Shaping a minibinder for a Sel1 repeat protein

A methionine, with its long and flexible side chain, sits on a helix at the binding site of this Sel1 repeat family protein from Alphaproteobacteria. Facing it is a 79-residue minibinder, whose variants are each compared with the running best. All structures and binding effects here are inferred by computation, not observed in experiments.

Target sequence: MMKKLLLGLTALTLWTAPAISAQEITECDRLASHGSDPDKIAPAVSESGMNKAAAQAACEAAVAKDPNNRRLRYQLGRAYFYDGKFDKALPHLEFAASAGGQQAQFVLGYIIDGGQGGVKKDLCKVEDLWVKSARQGRFAAQTSYPHHVVRGMFKGCRQQADNAEAQVFLDAAKKQAGDYYQKLLVSMLMEEFATYKAKK

Starting binder: MADLDFDDLLLRDLEDDDDDDDGDRDREESSDDEIDKFLELYEAFEAKDEPGGDDEFLEAAKELEKLFDELKKERRRER

This is the structural model for those sequences.
């Protein structure tokens, strides 16, 4: 009878998948994962549920071992942001956003739009971040970007998207809206944007 | 969580008659304020991953529904 040796060796060689699954769940992941981050690999932790000091220490260690990991950089930036340490948060959020992290792109735009932590309001940077986030399917960006267009918040910027693409964002948000609040928000924003387009 | 049909939301003509004694001027300012208020709360929720459904968020949603009902009334009058 054939031994497991033949099948076991084949399974081990085909099973180089450990390198793909080598994203071990870190303590940073356990303490700082965000529910809307598609990169997350552990259950989400809310702001009120986060031990911010423990999350910062764990994520600092994780980033030191893997400094170009956009997931870990976002989570470290998140832990600093929740603790009001904006000067420490921004470089990590900027890295994760520039590496294509849609959650980091939304959150960085949110911080800049609000001038949080005394950061300079740069609405053209907000436009760039939220268009990129919305193109990746981030619901919050797909609603916030068209609304800011209607409010004239991006005047004077190089338009990253036109009104046709803003409508595409709202249509996509409608398709993914899953609860009462999301459906209500999208319904109102679609009415708002239709009125805006009619006046152009 | 109850599933809302967007078409039913727009076409629902349920007459739980709201008091709409507001002046035209106040109505215009209120509609912009209510959308902005709800979106601000929703953006904060999405940035921080807080549990939803606090009283402030629910109250903002109710004001937004009131605005939506007023828009439906206006469309009926324009026909």
């Amino acid at each position: 009878m054939m031994k497991k040796l033949l099948l076991g060796l084949t399974a081990l060689t085909l099973w180089t998948a450990p390198a793909i699954s080598a994203q071990e769940i870190t303590e940073c992941d356990r303490l700082a994962s965000h529910g809307s981050d598609p990169d997350k690999i552990a259950p989400a932790v809310s702001e009120s549920g986060m031990n911010k000091a423990a999350a910062q220490a764990a994520c600092e260690a994780a980033v030191a071992k893997d400094p170009n990991n956009r997931r870990l950089r976002y989570q470290l930036g998140r832990a600093y942001f929740y603790d009001g340490k904006f000067d420490k948060a921004l470089p990590h959020l900027e890295f994760a956003a520039s590496a294509g992290g849609q959650q980091a792109q939304f959150v960085l735009g949110y911080i800049i739009d609000g001038g949080q932590g005394g950061v300079k309001k740069d609405l053209c940077k907000v436009e760039d971040l939220w268009v990129k986030s919305a193109r990746q399917g981030r619901f919050a960006a797909q609603t916030s970007y068209p609304h800011h267009v209607v409010r004239g918040m991006f005047k004077g910027c190089r338009q990253q998207a036109d009104n046709a693409e803003a409508q595409v964002f709202l249509d996509a948000a409608k398709k993914q809206a899953g609860d009462y609040y999301q459906k209500l928000l999208v319904s109102m924003l679609m009415e708002e944007f239709a009125t805006y387009k009619a006046k152009k | 969580m109850a599933d809302l049909d967007f078409d039913d939301l727009l076409l629902r003509d349920l007459e739980d008659d709201d008091d709409d004694d507001d002046g035209d001027r106040d109505r215009e300012e209120s509609s912009d304020d209510e959308i902005d208020k709800f979106l601000e709360l929703y953006e904060a929720f999405e940035a921080k991953d807080e549990p939803g459904g606090d009283d402030e968020f629910l109250e903002a949603a109710k004001e937004l529904e009131k605005l939506f009902d007023e828009l439906k009334k206006e469309r009926r009058r324009e026909r």

1. Q: Binder Phe68, in helix 3, rests against the target's Ser187, Met188 and Glu191. What does F68Y do? A: The predicted effect is positive, and this variant becomes the running best. Tyrosine keeps the same neighbours. Its hydroxyl may suit this partly polar patch, though no new hydrogen bond from it appears.

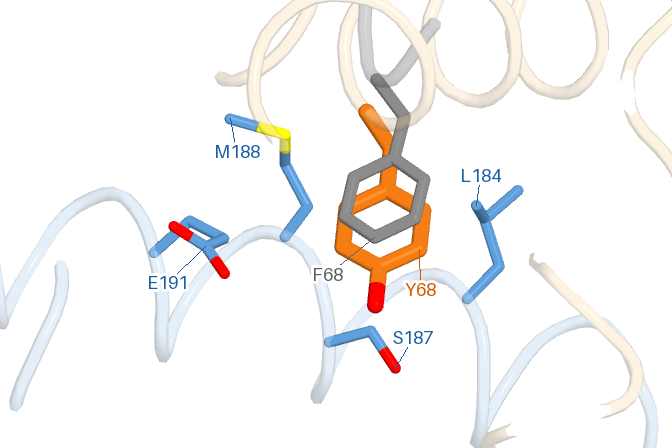
F68Y beside target Ser187, Met188 and Glu191, with the old side chain gray, the new one orange and target residues blue. The close-ups each come from a single predicted structure, whose polar contacts are dashed; the text counts only contacts that most of the models share.

2. Q: Ile35, in the binder's helix 2, touches target His147, Met188 and Glu192. How does I35T fare? A: Predicted binding is essentially unchanged, and isoleucine stays. The smaller threonine reaches only His147, which suggests that the other contacts contribute little.

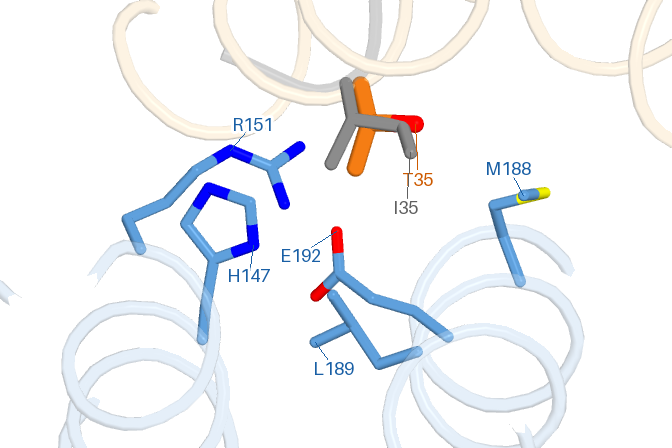
I35T near target His147, Met188 and Glu192.

3. Q: In helix 1, binder Phe6 lies against target Lys174, Lys183 and Ser187. What comes of F6W? A: The variant finishes about level in the prediction and is set aside. Tryptophan adds contacts with the target's Ala177 and Val186, but covering more surface here brings no evident benefit.

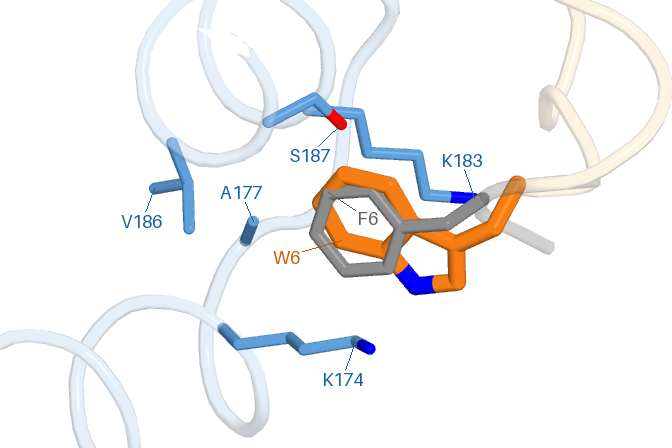
F6W with target Lys174, Ala177, Lys183, Val186 and Ser187.

4. Q: Binder Asp69, in helix 3, has no lasting contact with the target. What happens with D69N? A: The variant is predicted to bind more tightly and becomes the running best. Asparagine makes no stable contact either, so the contacts do not explain the gain. Removing a negative charge from a very acidic binder might help indirectly.

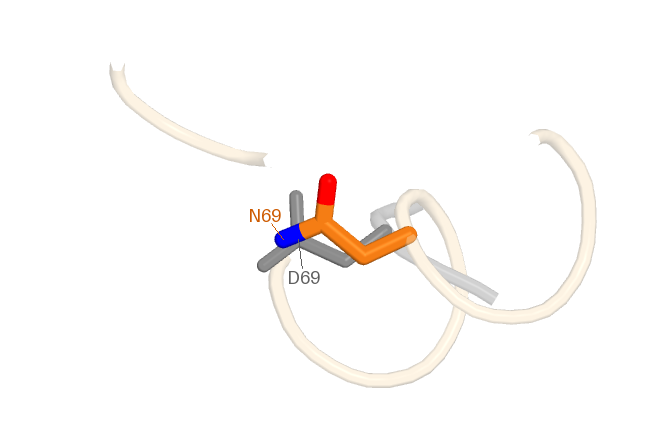
D69N, with no target residue close enough to be drawn.

5. Q: Leu64, in the binder's helix 3, nestles against target Leu184 and Met188. What is the effect of L64G? A: The modelled interface deteriorates sharply, so leucine stays. Glycine only grazes Met188, and binder Leu67 loses its contact with that residue, although binder Phe38 now reaches both Leu184 and Met188. Removing the side chain probably leaves a hydrophobic gap, and glycine may also loosen the helix.

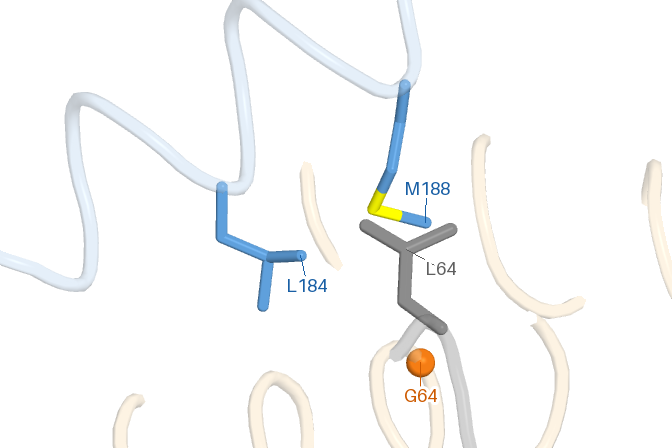
L64G opposite target Leu184 and Met188.

6. Q: In the current model, binder Phe6 touches target Tyr180, Lys183, Leu184 and Ser187. Where does F6L land? A: The predicted effect is roughly neutral, and phenylalanine remains. Leucine settles against the target's Lys174 and Lys183, so an aromatic ring appears optional here.

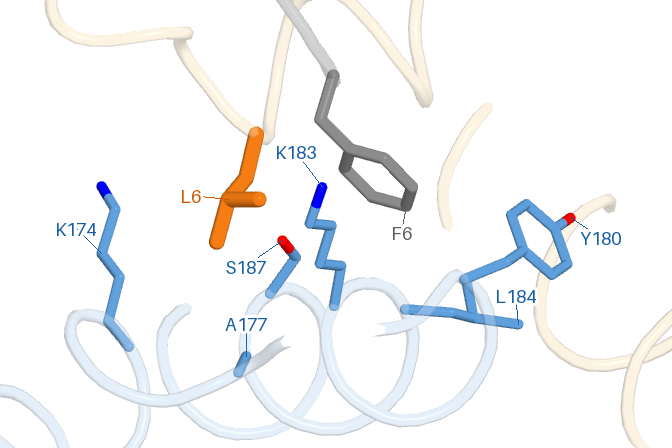
F6L near target Lys174, Tyr180, Lys183, Leu184 and Ser187.

7. Q: Binder Lys48 ends helix 2, touching target Tyr82, forming a salt bridge with target Glu47, and hydrogen bonding through its backbone to target Arg78 and Tyr82. What does K48S change? A: Predicted binding stays about the same, as does the running best. Serine gives up the salt bridge but keeps those backbone bonds and adds one to the backbone of Glu47. The main chain seems to matter more than the charge.

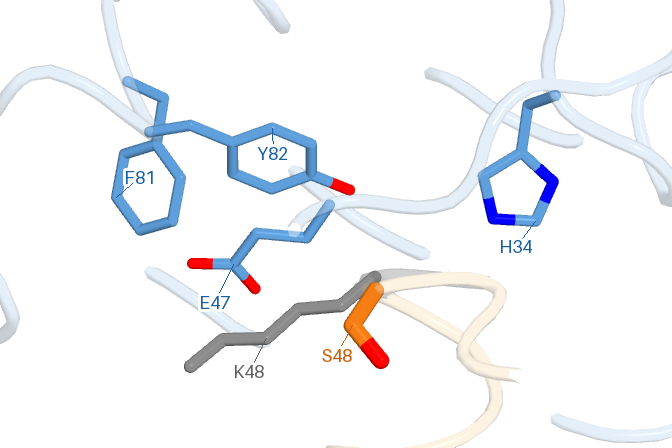
K48S beside target His34, Glu47, Phe81 and Tyr82.

8. Q: Glu46, in the binder's helix 2, forms a salt bridge with target Arg138, touches Phe106 and Ala140, and makes backbone hydrogen bonds to His34 and Arg138. How does E46L compare? A: It comes out far behind in the prediction and is dropped. Leucine keeps the backbone bonds and lies against the target's Phe139 and Ala140, but it cannot pair with arginine. The lost charge pairing is the likely cost.

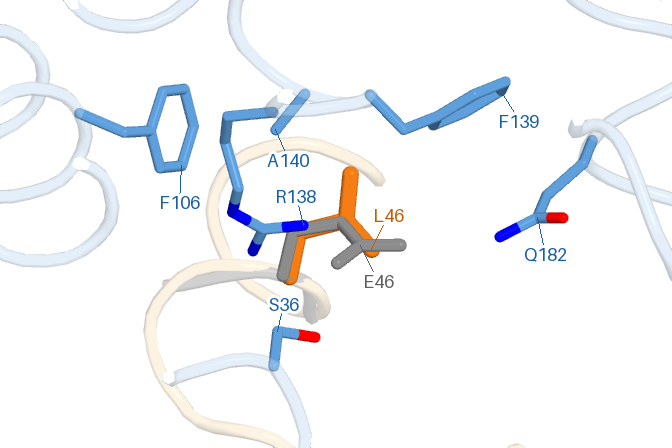
E46L among target Phe106, Arg138, Phe139 and Ala140.

9. Q: Binder Glu65, in helix 3, hydrogen bonds to target Tyr180 and leans on Leu184. What follows from E65V? A: Predicted binding is reduced, so glutamate is retained. Valine still touches Leu184 but cannot make the hydrogen bond. That loss, perhaps together with valine's lower preference for helices, could account for the result.

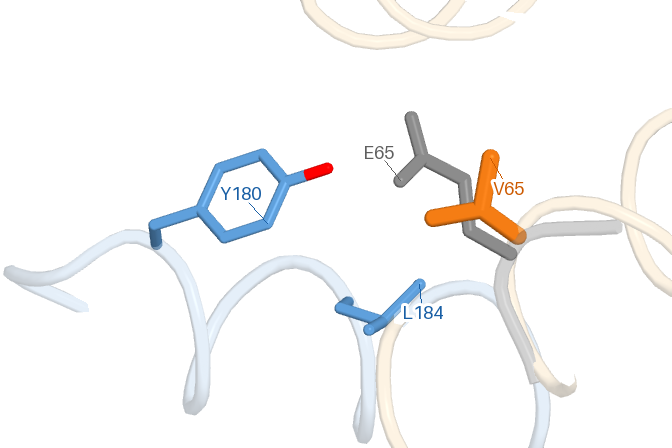
E65V next to target Tyr180 and Leu184.

10. Q: Tyr42, in the binder's helix 2, fits against target Phe139 and Leu185 and hydrogen bonds to Gln182. What does Y42L bring? A: The variant is predicted to bind much more weakly and is discarded. Leucine only brushes Phe139 and Leu185 and has no hydroxyl to offer Gln182. The site probably rewards both the reach of the ring and its polar tip.

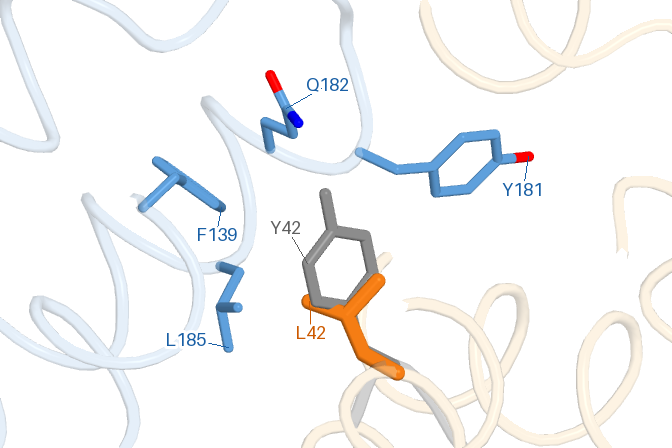
Y42L with target Phe139, Gln182 and Leu185.

11. Q: Binder Ala47, late in helix 2, touches target Tyr110 and makes backbone hydrogen bonds to His34 and Tyr82. How does A47V turn out? A: The modelled interface improves, and valine joins Tyr68 and Asn69 in the running best. It keeps alanine's contacts and also reaches the target's Phe81 and Val107. Filling this hydrophobic pocket apparently outweighs some losses nearby, including the salt bridge from binder Lys48.

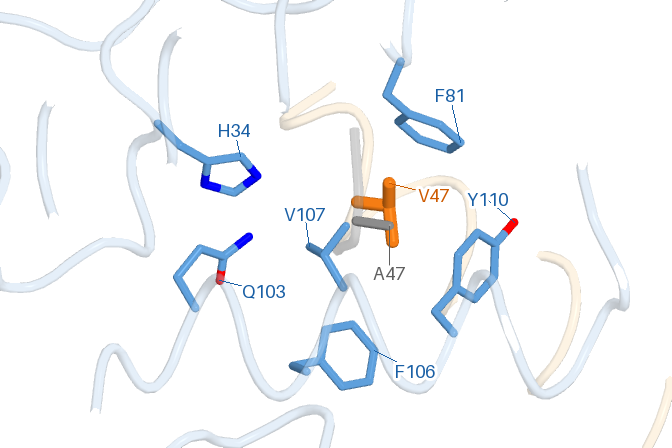
A47V among target His34, Phe81, Val107 and Tyr110.

12. Q: Leu39, in the binder's helix 2, sits against target His147 and Leu185. What is the result of L39S? A: The predicted effect is strongly negative, and leucine is kept. The variant has no reliable modelled pose, so its contacts cannot be read. A small, polar serine would presumably leave this central patch poorly filled.

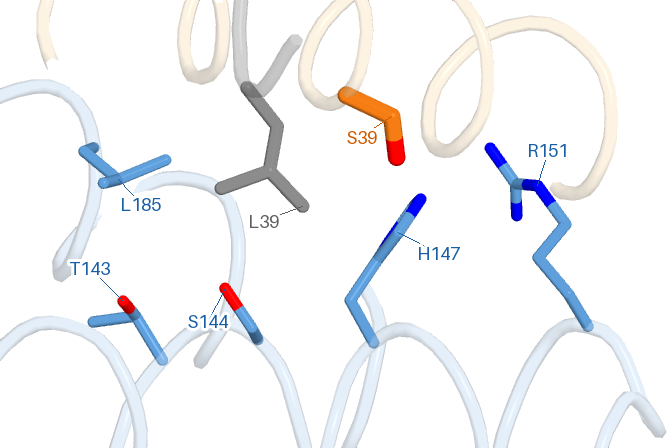
L39S, laid onto the earlier design's pose, near target His147 and Leu185.

13. Q: Binder Phe57, in helix 3, rests on target Tyr181. What difference does F57Y make? A: Almost none is predicted, and the substitution is not carried forward. Tyrosine meets the same target ring, and its hydroxyl finds no partner on the target.

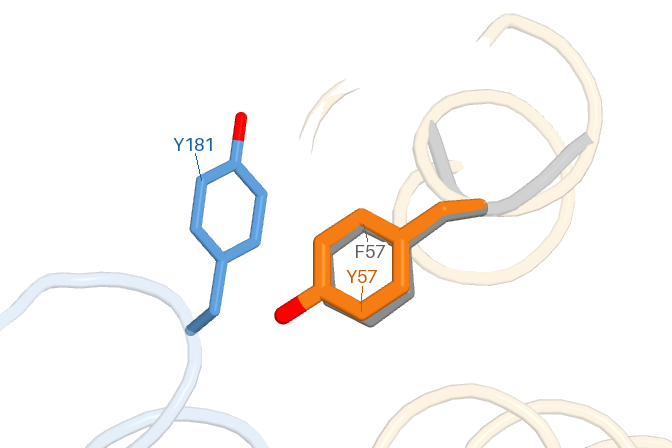
F57Y beside target Tyr181.

14. Q: Binder Phe6 still lies along target Tyr180, Lys183, Leu184 and Ser187. What about F6D? A: Predicted binding is about unchanged, and phenylalanine stays. Aspartate holds no consistent contact with the target. Since tryptophan, leucine and aspartate all fare alike, this position probably contributes little.

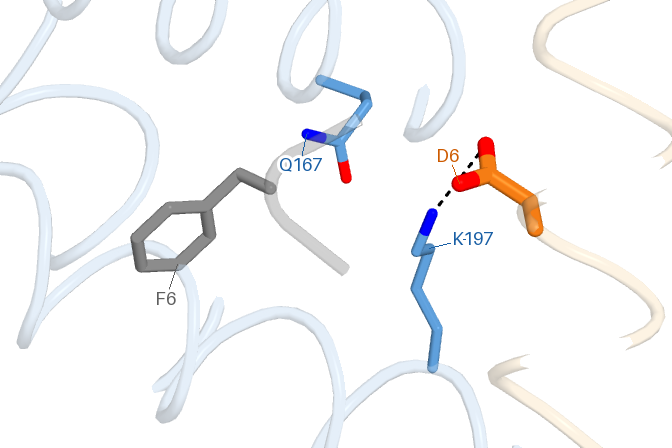
F6D, with the old binder laid onto the new pose and target Gln167 and Lys197 drawn.

15. Q: Ala44, in the binder's helix 2, makes only glancing contact with target Tyr110. How does A44G do? A: It falls far behind in the prediction and is not kept. No dependable pose emerges. So light a contact hardly explains the drop, but flexible glycine may destabilize the helix that presents binder Tyr42, Glu46 and Val47.

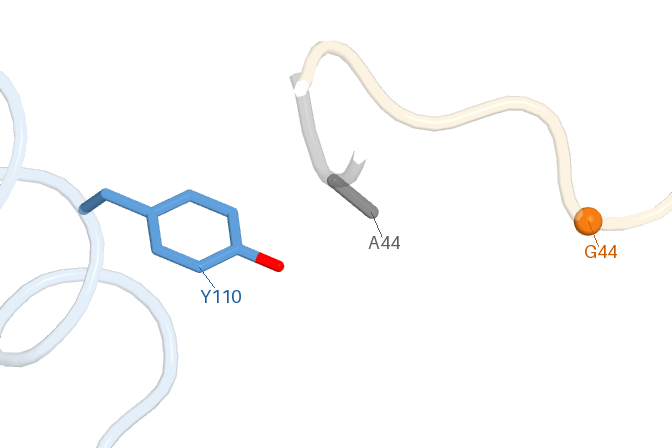
A44G, laid onto the earlier design's pose, near target Tyr110.

16. Q: Binder Glu46 now pairs with target Arg138 and bonds through its backbone to His34. What does E46P do? A: Predicted binding is greatly reduced, so glutamate remains. The model cannot place this variant with confidence. Like leucine, proline lacks the charge to pair with Arg138, and it may distort the backbone as well.

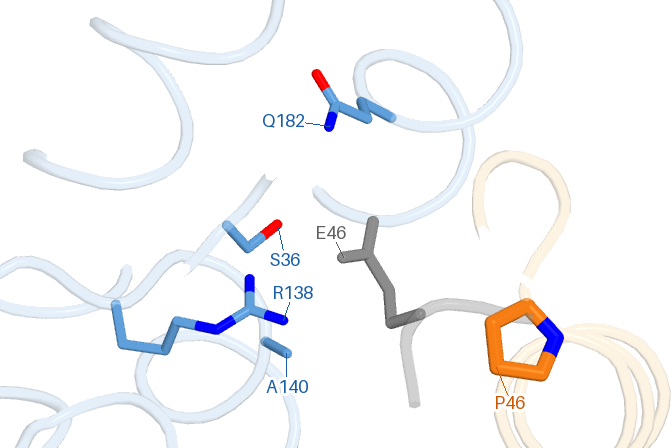
E46P, laid onto the earlier design's pose, near target Ser36, Arg138 and Ala140.

17. Q: Binder Ala44 again just skims target Tyr110. What happens with A44P? A: The modelled interface deteriorates severely, and alanine stays. Here too, the pose is uncertain. Proline is rigid where glycine is flexible, but both disfavor helices, which suggests that alanine's main job is to support helix 2.

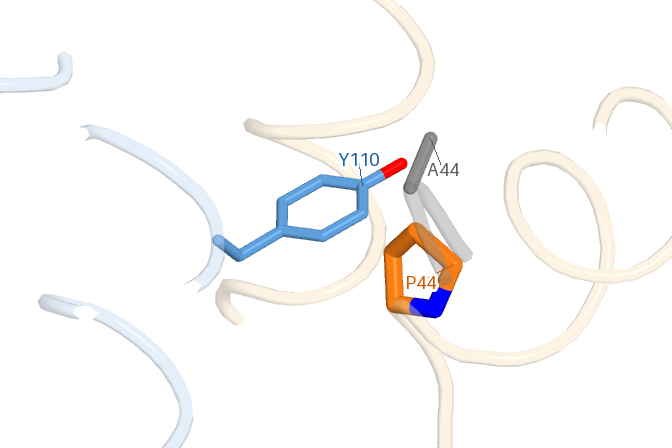
A44P near target Tyr110.

The best design overall carries A47V, F68Y and D69N. It comes out far ahead of the starting binder in the prediction, and its interface is modelled with confidence.

Final binder: MADLDFDDLLLRDLEDDDDDDDGDRDREESSDDEIDKFLELYEAFEVKDEPGGDDEFLEAAKELEKLYNELKKERRRER

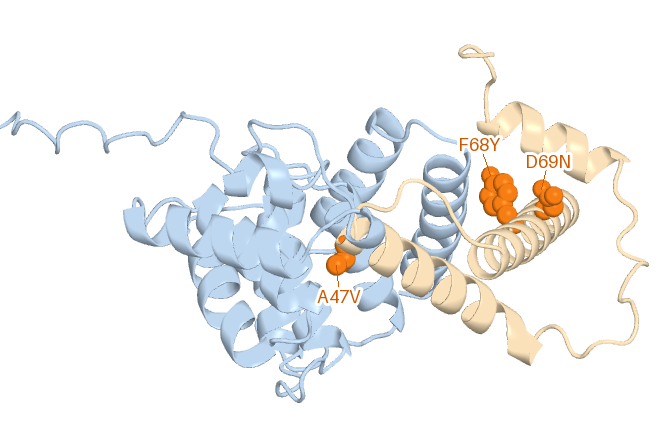
The whole final complex, with the target pale blue, the binder pale orange and side chains that differ from the start as orange spheres.

For this target, the predictions favor a binder anchored by helices 2 and 3. On helix 2, they favor leucine at position 39 against target His147 and Leu185, tyrosine at 42 to reach Phe139 and Gln182, and glutamate at 46 to pair with Arg138. Valine is preferred over alanine at 47, in the pocket lined by the target's Phe81, Val107 and Tyr110, while position 44 appears to need a helix-friendly residue such as alanine.

On helix 3, they favor leucine at 64 against target Leu184 and Met188, glutamate at 65 to bond with Tyr180, and tyrosine at 68 beside Ser187, Met188 and Glu191. Asparagine is preferred over aspartate at 69, for reasons the contacts leave open. Binder positions 6, 35, 48 and 57 tolerate the substitutions tried. The changes predicted to be most worth avoiding are shrinking the side chains at 39, 42 or 64, removing the charge at 46, and putting glycine or proline into helix 2.